The starting design was a helical minibinder of 70 residues, directed against a blue (type 1) copper domain-containing protein from Myxococcota.

Target sequence: MRLPLALSVLLATTACGGDDGGGTAVDAPSSTVARVQCGGATIAGTVTAPGFAFTPMATTISVGQVVQFMMPATHNAISDEGLFTADFNATVCYRFDAARTYPFHCGPHGFTGTIVVQ

Starting binder sequence: SALRYIERNLRDEPEILQEFRAMYDNLRELLRSGRREEAEEYVRNVREAMRGFPPEHIRIFEEFVRRVFQ

The two are predicted to dock like this:
């Protein structure tokens, strides 16, 4: 009787994006940035895009606070890391649950902004 | 005035004029509320975003800014 050569995988110990890593690694988008209803949220900062820039360019908030994005017809806001979006003509709100900087940009025009969570 | 300047010089480019009007409104609000440093930062951010625009639009932008801050 021969033993099968089933060399089962032993060591997939390090995987980004799949780990539930207790606060030391960035989790999947839904665990660190959450879409919330604007109506009933306390808004800690509002981002607009008049002309060819985000206003403010940098928005500083505390962990667990909510940012409102109010985008005109001509600009959107796209997280550089795929964690949030605010579409053209949209008003959307996001809660930020991790202390870090979240870069974003306008897709058509490339100008940038940040959410600074501390 | 800065608003009359852009309305005259961008009258044939209504999509660009709409963006300049939004710039004007934002700058007016910042300056009216005493937030001059924020208005200046906003101008720097817009200037950076407009790198690579046609030279005529950059020229119009700089003259517009000069008139807003007179």
């Amino acid at each position: 009787m021969r033993l099968p050569l089933a060399l089962s995988v032993l060591l997939a110990t390090t995987a980004c994006g799949g780990d539930d890593g207790g606060g030391t690694a960035v989790d999947a988008p839904s665990s660190t940035v959450a879409r919330v209803q604007c109506g009933g949220a306390t808004i800690a900062g509002t981002v607009t895009a008049p002309g060819f820039a985000f206003t403010p360019m940098a928005t500083t908030i505390s962990v667990g606070q909510v940012v409102q994005f109010m985008m005109p017809a001509t600009h959107n806001a796209i997280s550089d890391e795929g964690l949030f979006t605010a579409d053209f003509n949209a008003t959307v709100c996001y809660r930020f649950d991790a202390a870090r900087t979240y870069p974003f940009h306008c897709g058509p025009h490339g100008f940038t902004g940040t959410i600074v969570v501390q | 005035s800065a608003l009359r300047y852009i309305e005259r010089n961008l009258r044939d480019e209504p999509e660009i004029l709409q963006e300049f009007r939004a710039m004007y409104d934002n700058l007016r609000e910042l300056l009216r509320s005493g937030r001059r440093e924020e208005a200046e930062e906003y101008v720097r951010n817009v200037r950076e975003a407009m790198r690579g625009f046609p030279p005529e639009h950059i020229r119009i932008f700089e003259e517009f800014v000069r008139r807003v801050f007179q």

The binder presented its second and third helices to a site made mostly of target loops. Binder residues Glu19, Met23, Val46, Ala49, Met50 and Phe53 surrounded target Phe52, while Ala22 and Asn26 lay against target Pro50. Hydrogen bonds joined binder Glu19 to target Thr74 and His75, and binder Tyr42 to the backbone of target Pro50.

All structures and binding outcomes described here were computed, and none came from experiment. Each mutant was made from, and compared with, the best binder so far, termed the parent.

## Mutant 1: positions 19 and 23

Glu19Lys/Met23Leu replaced the binder's hydrogen-bonding partner for target Thr74 and His75, along with a methionine touching target Gly51 and Phe52. The modelled interface deteriorated sharply, and no reliable binding mode emerged. Lysine cannot accept hydrogen bonds as glutamate does, although the branched leucine may also have contributed.

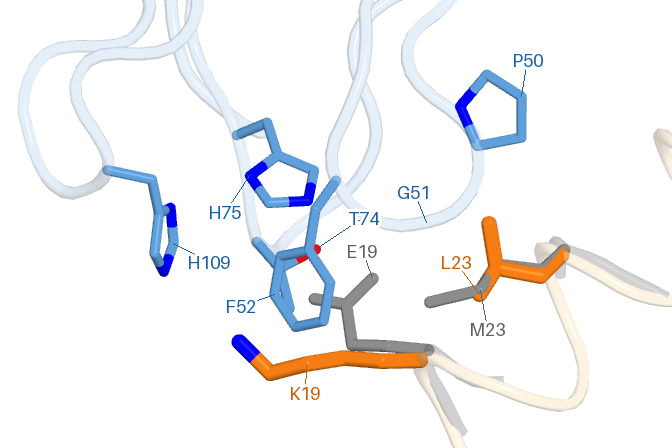
Glu19Lys/Met23Leu overlaid on the parent's pose near target Phe52, Thr74 and His75, with old side chains gray, new ones orange and target residues blue. Throughout, dashed lines are the polar contacts of just the one model drawn; the text follows the consensus of the predictions, so the two can differ.

## Mutant 2: positions 23, 42 and 46

Met23Arg/Tyr42Phe/Val46Ala altered two neighbours of target Phe52 and the tyrosine bonded to the target Pro50 backbone. A large predicted loss followed, leaving the binder's placement uncertain. Charge beside an aromatic ring, a missing hydroxyl and reduced nonpolar bulk were all plausible causes.

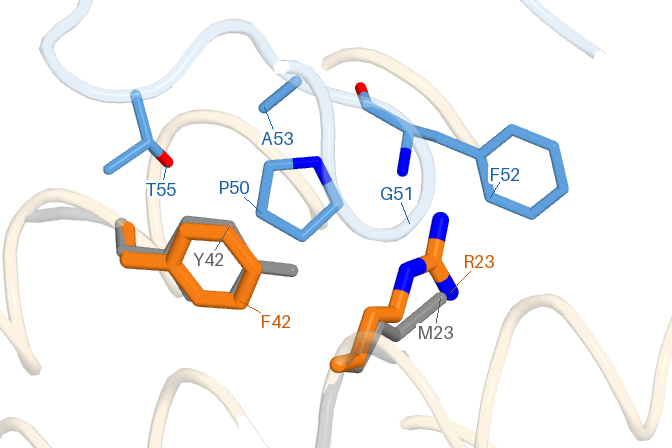
Tyr42Phe and Met23Arg overlaid on the parent's pose near target Pro50, Gly51 and Phe52.

## Mutant 3: position 49

Ala49Asp changed a small residue resting against target Phe52 and Phe111. This substitution alone was expected to reduce affinity greatly, and the complex could not be modelled with confidence. A carboxylate there would probably shed water without finding a polar partner.

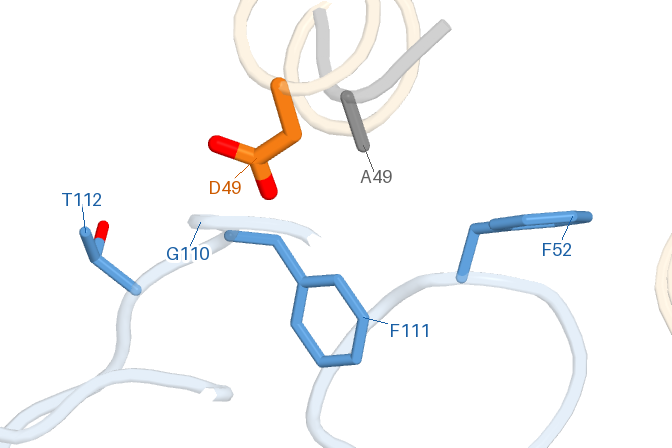
Ala49Asp beside target Phe52 and Phe111.

## Mutant 4: positions 19, 23 and 45

Glu19Tyr/Met23Val/Asn45Ile replaced the hydrogen-bonding glutamate, the methionine beside target Phe52 and an asparagine touching target Met57. The modelled interface deteriorated severely, with no dependable arrangement of the chains. Tyrosine may have been too bulky, or valine too short and poorly suited to a helix.

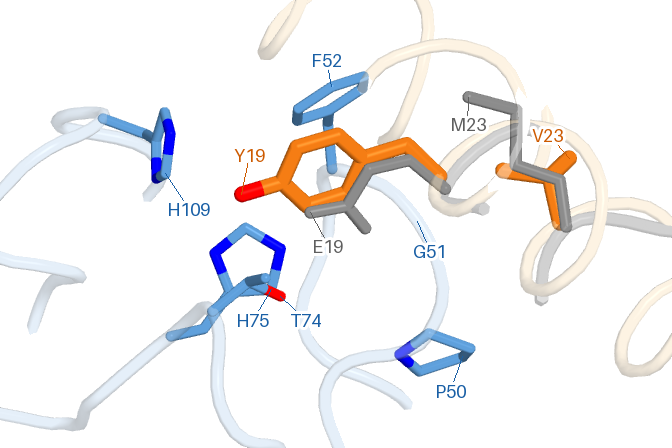
Glu19Tyr and Met23Val overlaid on the parent's pose near target Phe52, Thr74 and His75.

## Mutant 5: positions 26, 46 and 49

In Asn26Lys/Val46Ala/Ala49Ser, the original residues touched target Pro50, Phe52, and the Phe52–Phe111 pair, respectively. The predicted loss was large and the binding mode unresolved. Thinner nonpolar cover around target Phe52 was one possible cause, inseparable here from the added lysine.

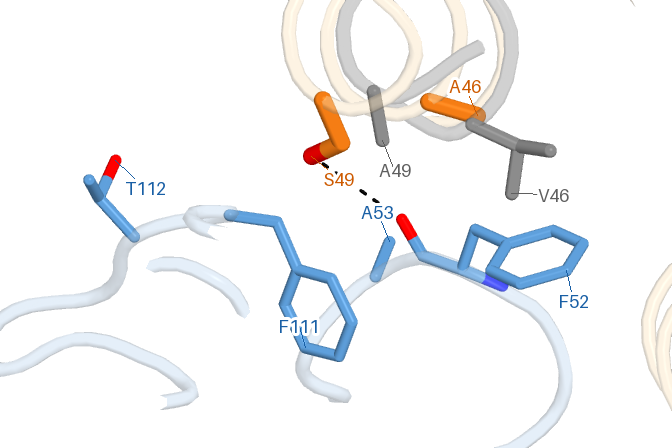
Ala49Ser and Val46Ala near target Phe52 and Phe111.

## Mutant 6: positions 45, 46 and 53

Asn45Asp/Val46Met/Phe53Met changed the residue next to target Met57 and two bordering target Phe52. The combination was expected to reduce affinity substantially and gave no trustworthy complex. Methionine might have crowded position 46, or aspartate suited its nonpolar neighbour poorly.

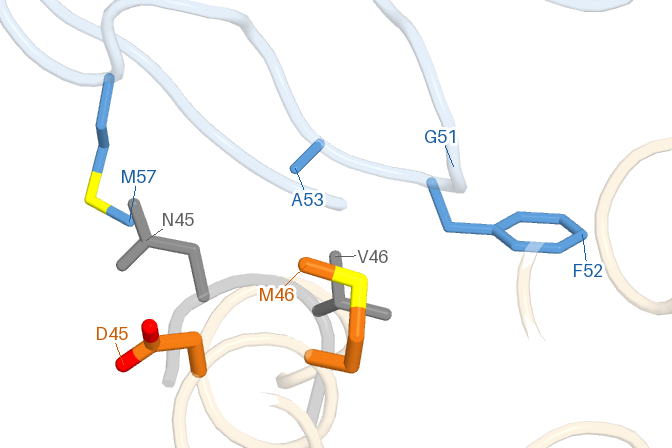
Val46Met and Asn45Asp near target Phe52, Ala53 and Met57.

## Mutant 7: positions 19 and 22

Glu19Asp/Ala22Val shortened the side chain bonded to target Thr74 and His75 and enlarged the one against target Pro50. The modelled interface deteriorated drastically, and the binder could not be placed reliably. Both substitutions introduced weaker helix formers, which may have unsettled the second helix.

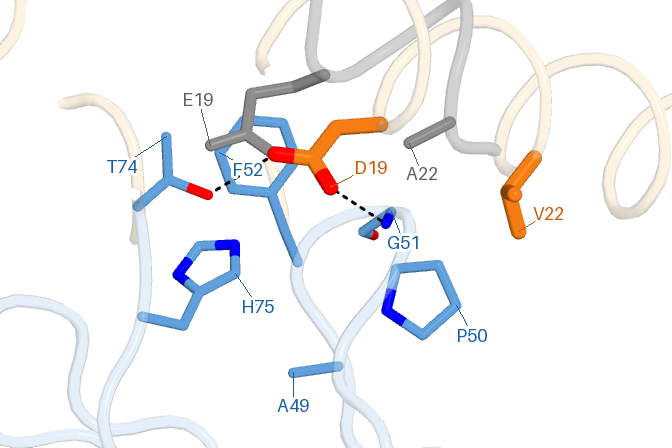
Glu19Asp and Ala22Val near target Pro50, Thr74 and His75.

## Mutant 8: position 19

Glu19Asn put a shorter, neutral residue in place of the glutamate contacting target Phe52, Thr74 and His75. The result was a predicted loss. Asn19 kept these contacts, hydrogen bonds included, and also touched target Gly51, so the contacts alone did not explain the outcome. Glutamate's charge or reach may have mattered.

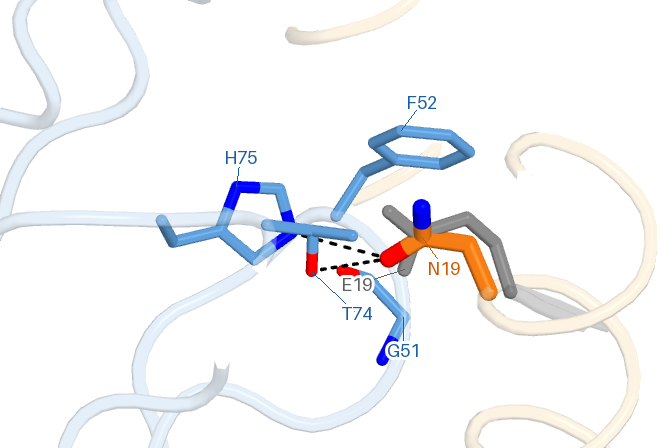
Glu19Asn among target Gly51, Phe52, Thr74 and His75.

## Mutant 9: position 42

Tyr42Trp enlarged the aromatic residue that touched target Ala53 and bonded to the target Pro50 backbone. It was expected to reduce affinity. Trp42 lay against Pro50 but hydrogen-bonded to target Thr55 instead, and binder Glu41 reached target Met57. These additions apparently did not make up for the tyrosine's interactions.

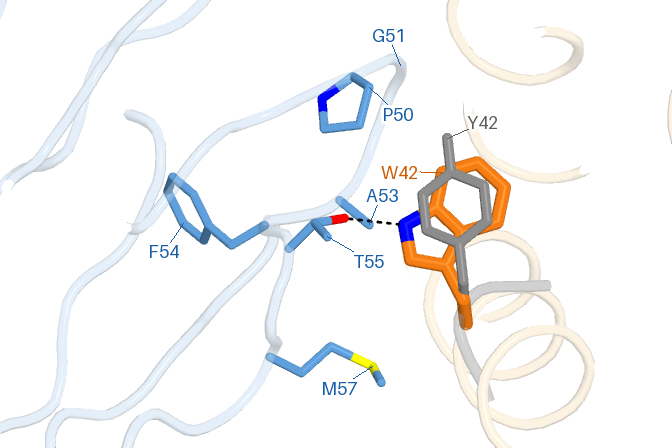
Tyr42Trp near target Pro50, Ala53 and Thr55.

## Mutant 10: positions 19 and 53

Glu19Asp/Phe53Met changed two neighbours of target Phe52, the first also bonded to target Thr74 and His75. The modelled interface deteriorated. Asp19 retained those bonds and added one to the target Gly51 backbone, while Met53 still touched Phe52.

Elsewhere, binder Glu15 met target Ala73, and binder Tyr42 switched its backbone bond from target Pro50 to Gly51. Binder Asn26 and Asn45 lost contact with target Pro50 and Met57, suggesting that the binder had shifted unfavourably.

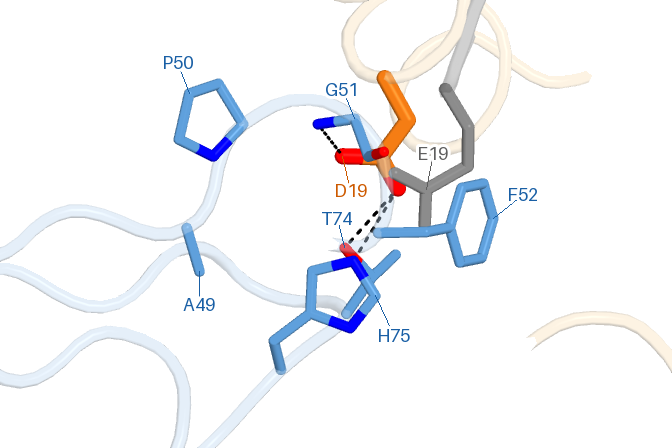
Glu19Asp near target Gly51, Phe52, Thr74 and His75.

## Mutant 11: positions 26, 33 and 35

Asn26His/Ser33Ala/Arg35Gln combined a change beside target Pro50 with two at positions lacking persistent target contact. The modelled interface improved, and this mutant became the parent. His26 touched target Thr55 as well as Pro50, while Ala33 and Gln35 stayed out of the interface. The broader imidazole ring was a plausible contributor, but its effect was not isolated.

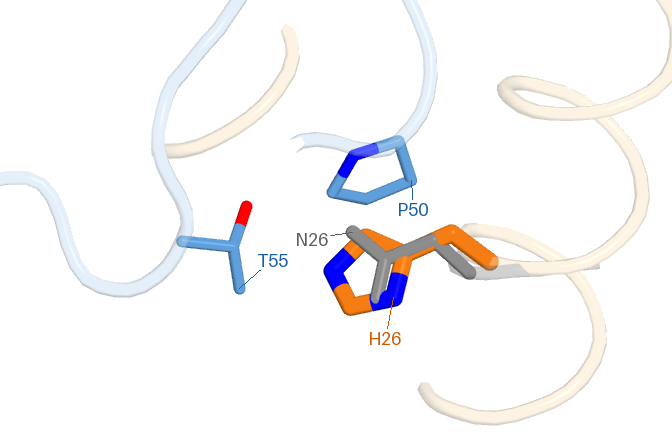
Asn26His beside target Pro50 and Thr55.

## Mutant 12: position 46

Val46Asn placed a polar amide where valine had rested against target Phe52. It was expected to enhance affinity and was carried forward. Asn46 preserved the contact and hydrogen-bonded to the Phe52 backbone, while binder Tyr42 gained side-chain contact with target Pro50. The amide probably satisfied a loop backbone group that valine could only cover.

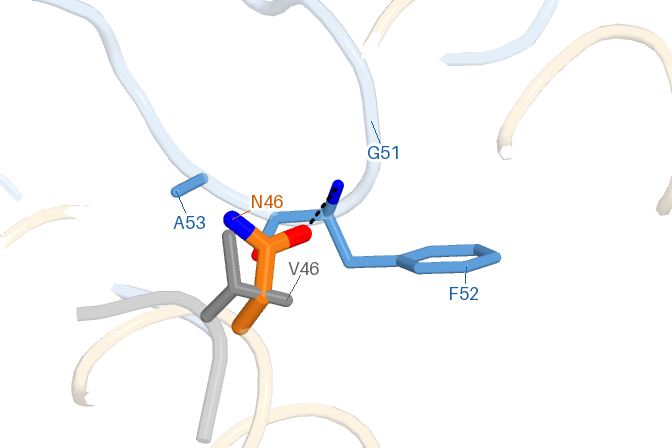
Val46Asn beside target Gly51, Phe52 and Ala53.

## Mutant 13: position 22

Ala22Tyr introduced an aromatic ring where a methyl group had met target Pro50. The predicted loss was large. Tyr22 still touched Pro50 and gained no other partner. The contacts offered no clear explanation, though the ring may have hindered close approach.

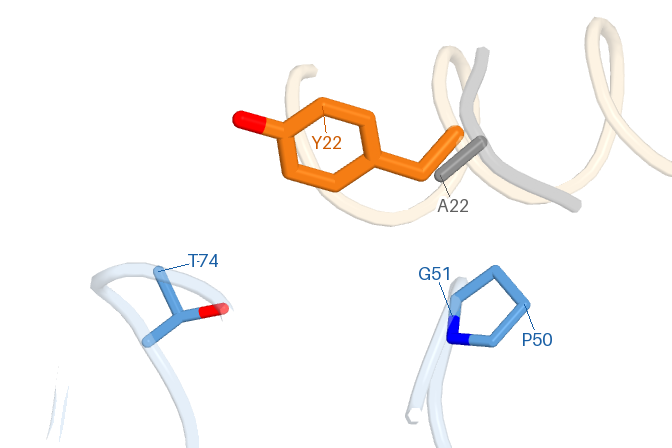
Ala22Tyr near target Pro50, Gly51 and Thr74.

## Mutant 14: positions 22 and 23

Ala22Phe/Met23Phe replaced adjacent residues touching target Pro50 and Phe52, respectively. The modelled interface deteriorated severely, and no credible binding mode remained. This was consistent with poor tolerance of a ring at position 22, although Phe23 could also have caused crowding.

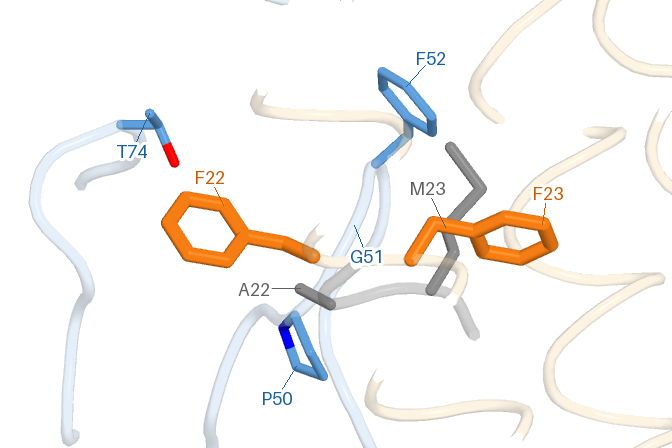
Ala22Phe and Met23Phe near target Pro50 and Phe52.

## Mutant 15: position 42

Tyr42Ser removed the ring that lay against target Pro50 and Ala53 and carried a hydroxyl to the Pro50 backbone. Affinity was expected to fall steeply. Ser42 only grazed target Thr55, although binder Glu19 gained contact with target Gly51. Serine was presumably too short to deliver its hydroxyl or fill the vacated space.

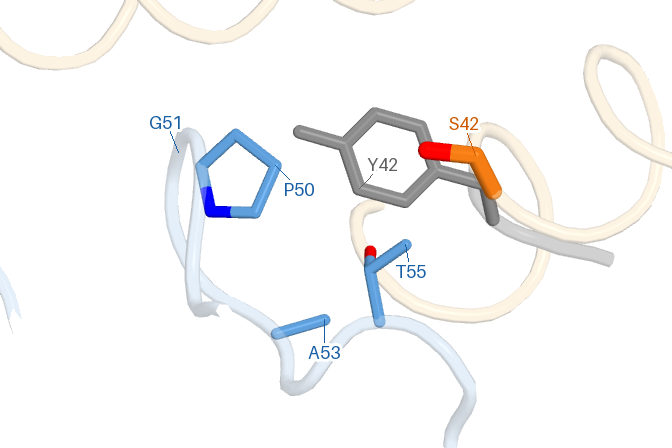
Tyr42Ser near target Pro50, Ala53 and Thr55.

## Mutant 16: positions 19, 26 and 45

Glu19Lys/His26Leu/Asn45Ser replaced the glutamate bonded to target Thr74 and His75, the histidine against target Pro50 and Thr55, and an asparagine by then only brushing the target. A large predicted loss resulted, without a reliable complex. Charge reversal at position 19 was again a suspect, though never tested alone.

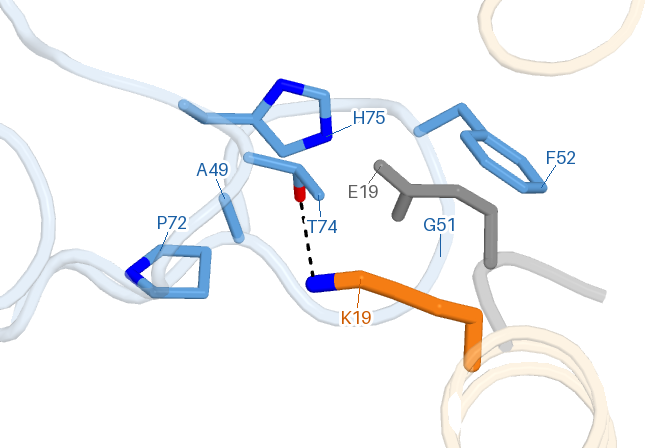
Glu19Lys near target Phe52, Thr74 and His75.

## Mutant 17: positions 16 and 22

Ile16Met/Ala22Asp changed an isoleucine that scarcely reached target Phe52 and the alanine against target Pro50. The pair gave a predicted gain and became the new parent. Met16 made fuller contact with Phe52, and Asp22 remained against Pro50. Methionine's flexible reach may have helped enclose the ring, but the two contributions were not separated.

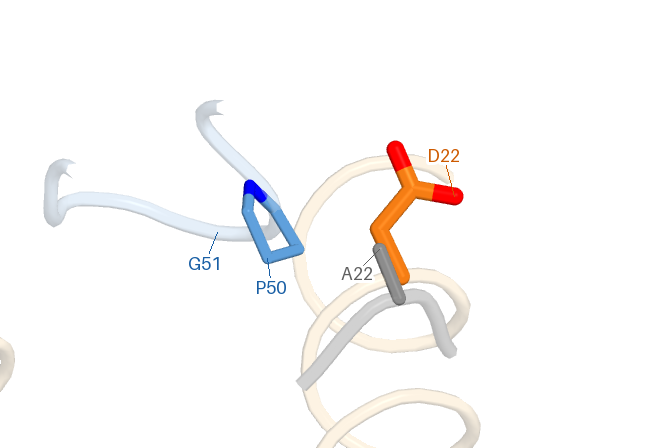
Ala22Asp beside target Pro50 and Gly51.

## Mutant 18: positions 19, 26 and 53

Glu19Gln/His26Leu/Phe53Leu altered the residues facing target Thr74 and His75, Pro50 and Thr55, and Phe52, respectively. The modelled interface deteriorated markedly. Both leucines kept their predecessors' partners, but Gln19 touched only target Phe52 and Thr74 and made no hydrogen bonds to the target. Binder Tyr42 also left target Ala53. The missing bonds were a likely, though unproven, cause.

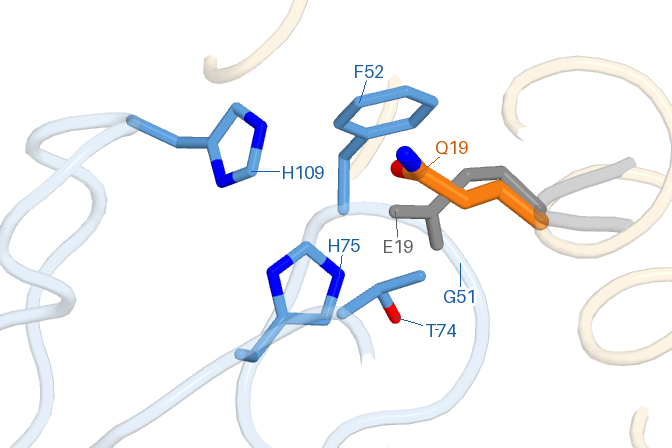
Glu19Gln near target Phe52, Thr74 and His75.

## Mutant 19: positions 19, 23 and 42

Glu19Ile/Met23Arg/Tyr42Leu replaced the hydrogen-bonding glutamate and tyrosine, together with the methionine against target Gly51 and Phe52. It was expected to reduce affinity greatly, and the binder's position was left undetermined. Neither aliphatic side chain could form the original bonds, and arginine probably brought charge into a nonpolar patch.

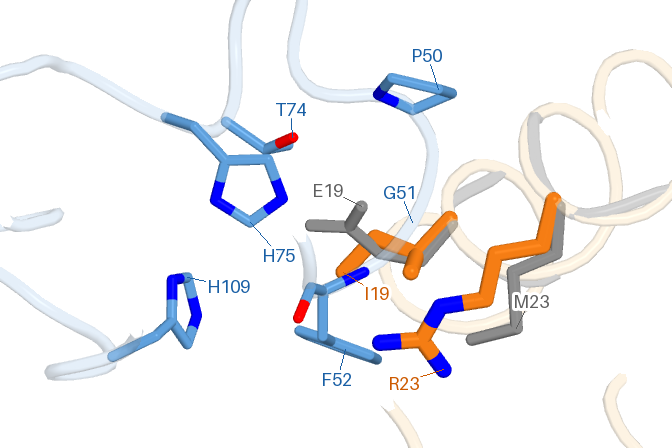
Glu19Ile and Met23Arg overlaid on the parent's pose near target Phe52, Thr74 and His75.

## The resulting design and the target's preferences

The best design was mutant 17, which carried Ile16Met/Ala22Asp/Asn26His/Ser33Ala/Arg35Gln/Val46Asn. Its interface was modelled with confidence and represented a large predicted gain over the start.

Final binder sequence: SALRYIERNLRDEPEMLQEFRDMYDHLRELLRAGQREEAEEYVRNNREAMRGFPPEHIRIFEEFVRRVFQ

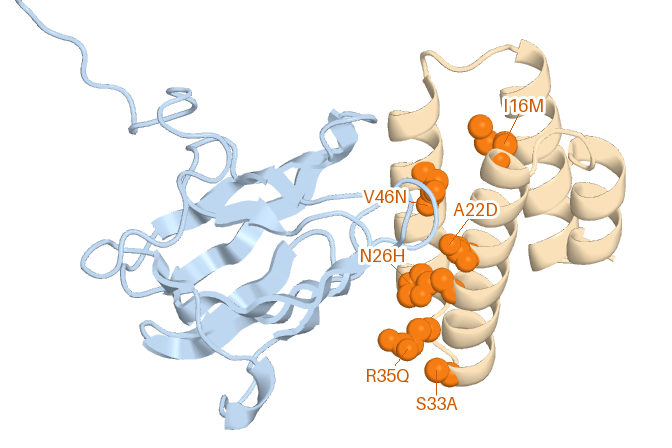
The final complex, with the target pale blue, the binder pale orange and side chains differing from the start as orange spheres.

The predictions favoured enclosing target Phe52 with nonpolar binder side chains: Met16, Met23, Met50, Phe53 and a small Ala49 that also met target Phe111. Of these, only position 49 was varied alone, and Met50 was never varied.

They also favoured precisely placed polar groups: Glu19 for target Thr74 and His75, Tyr42 for the target Pro50 backbone, and Asn46 for the target Phe52 backbone. Beside target Pro50, the preferred binder had His26 and the compact Asp22, each introduced alongside other substitutions.

The clearest things to avoid were aspartate at binder position 49, a large aromatic residue at 22, and either serine or tryptophan at 42. Every mutant that replaced Glu19 or Met23 also gave a predicted loss, although most carried several substitutions.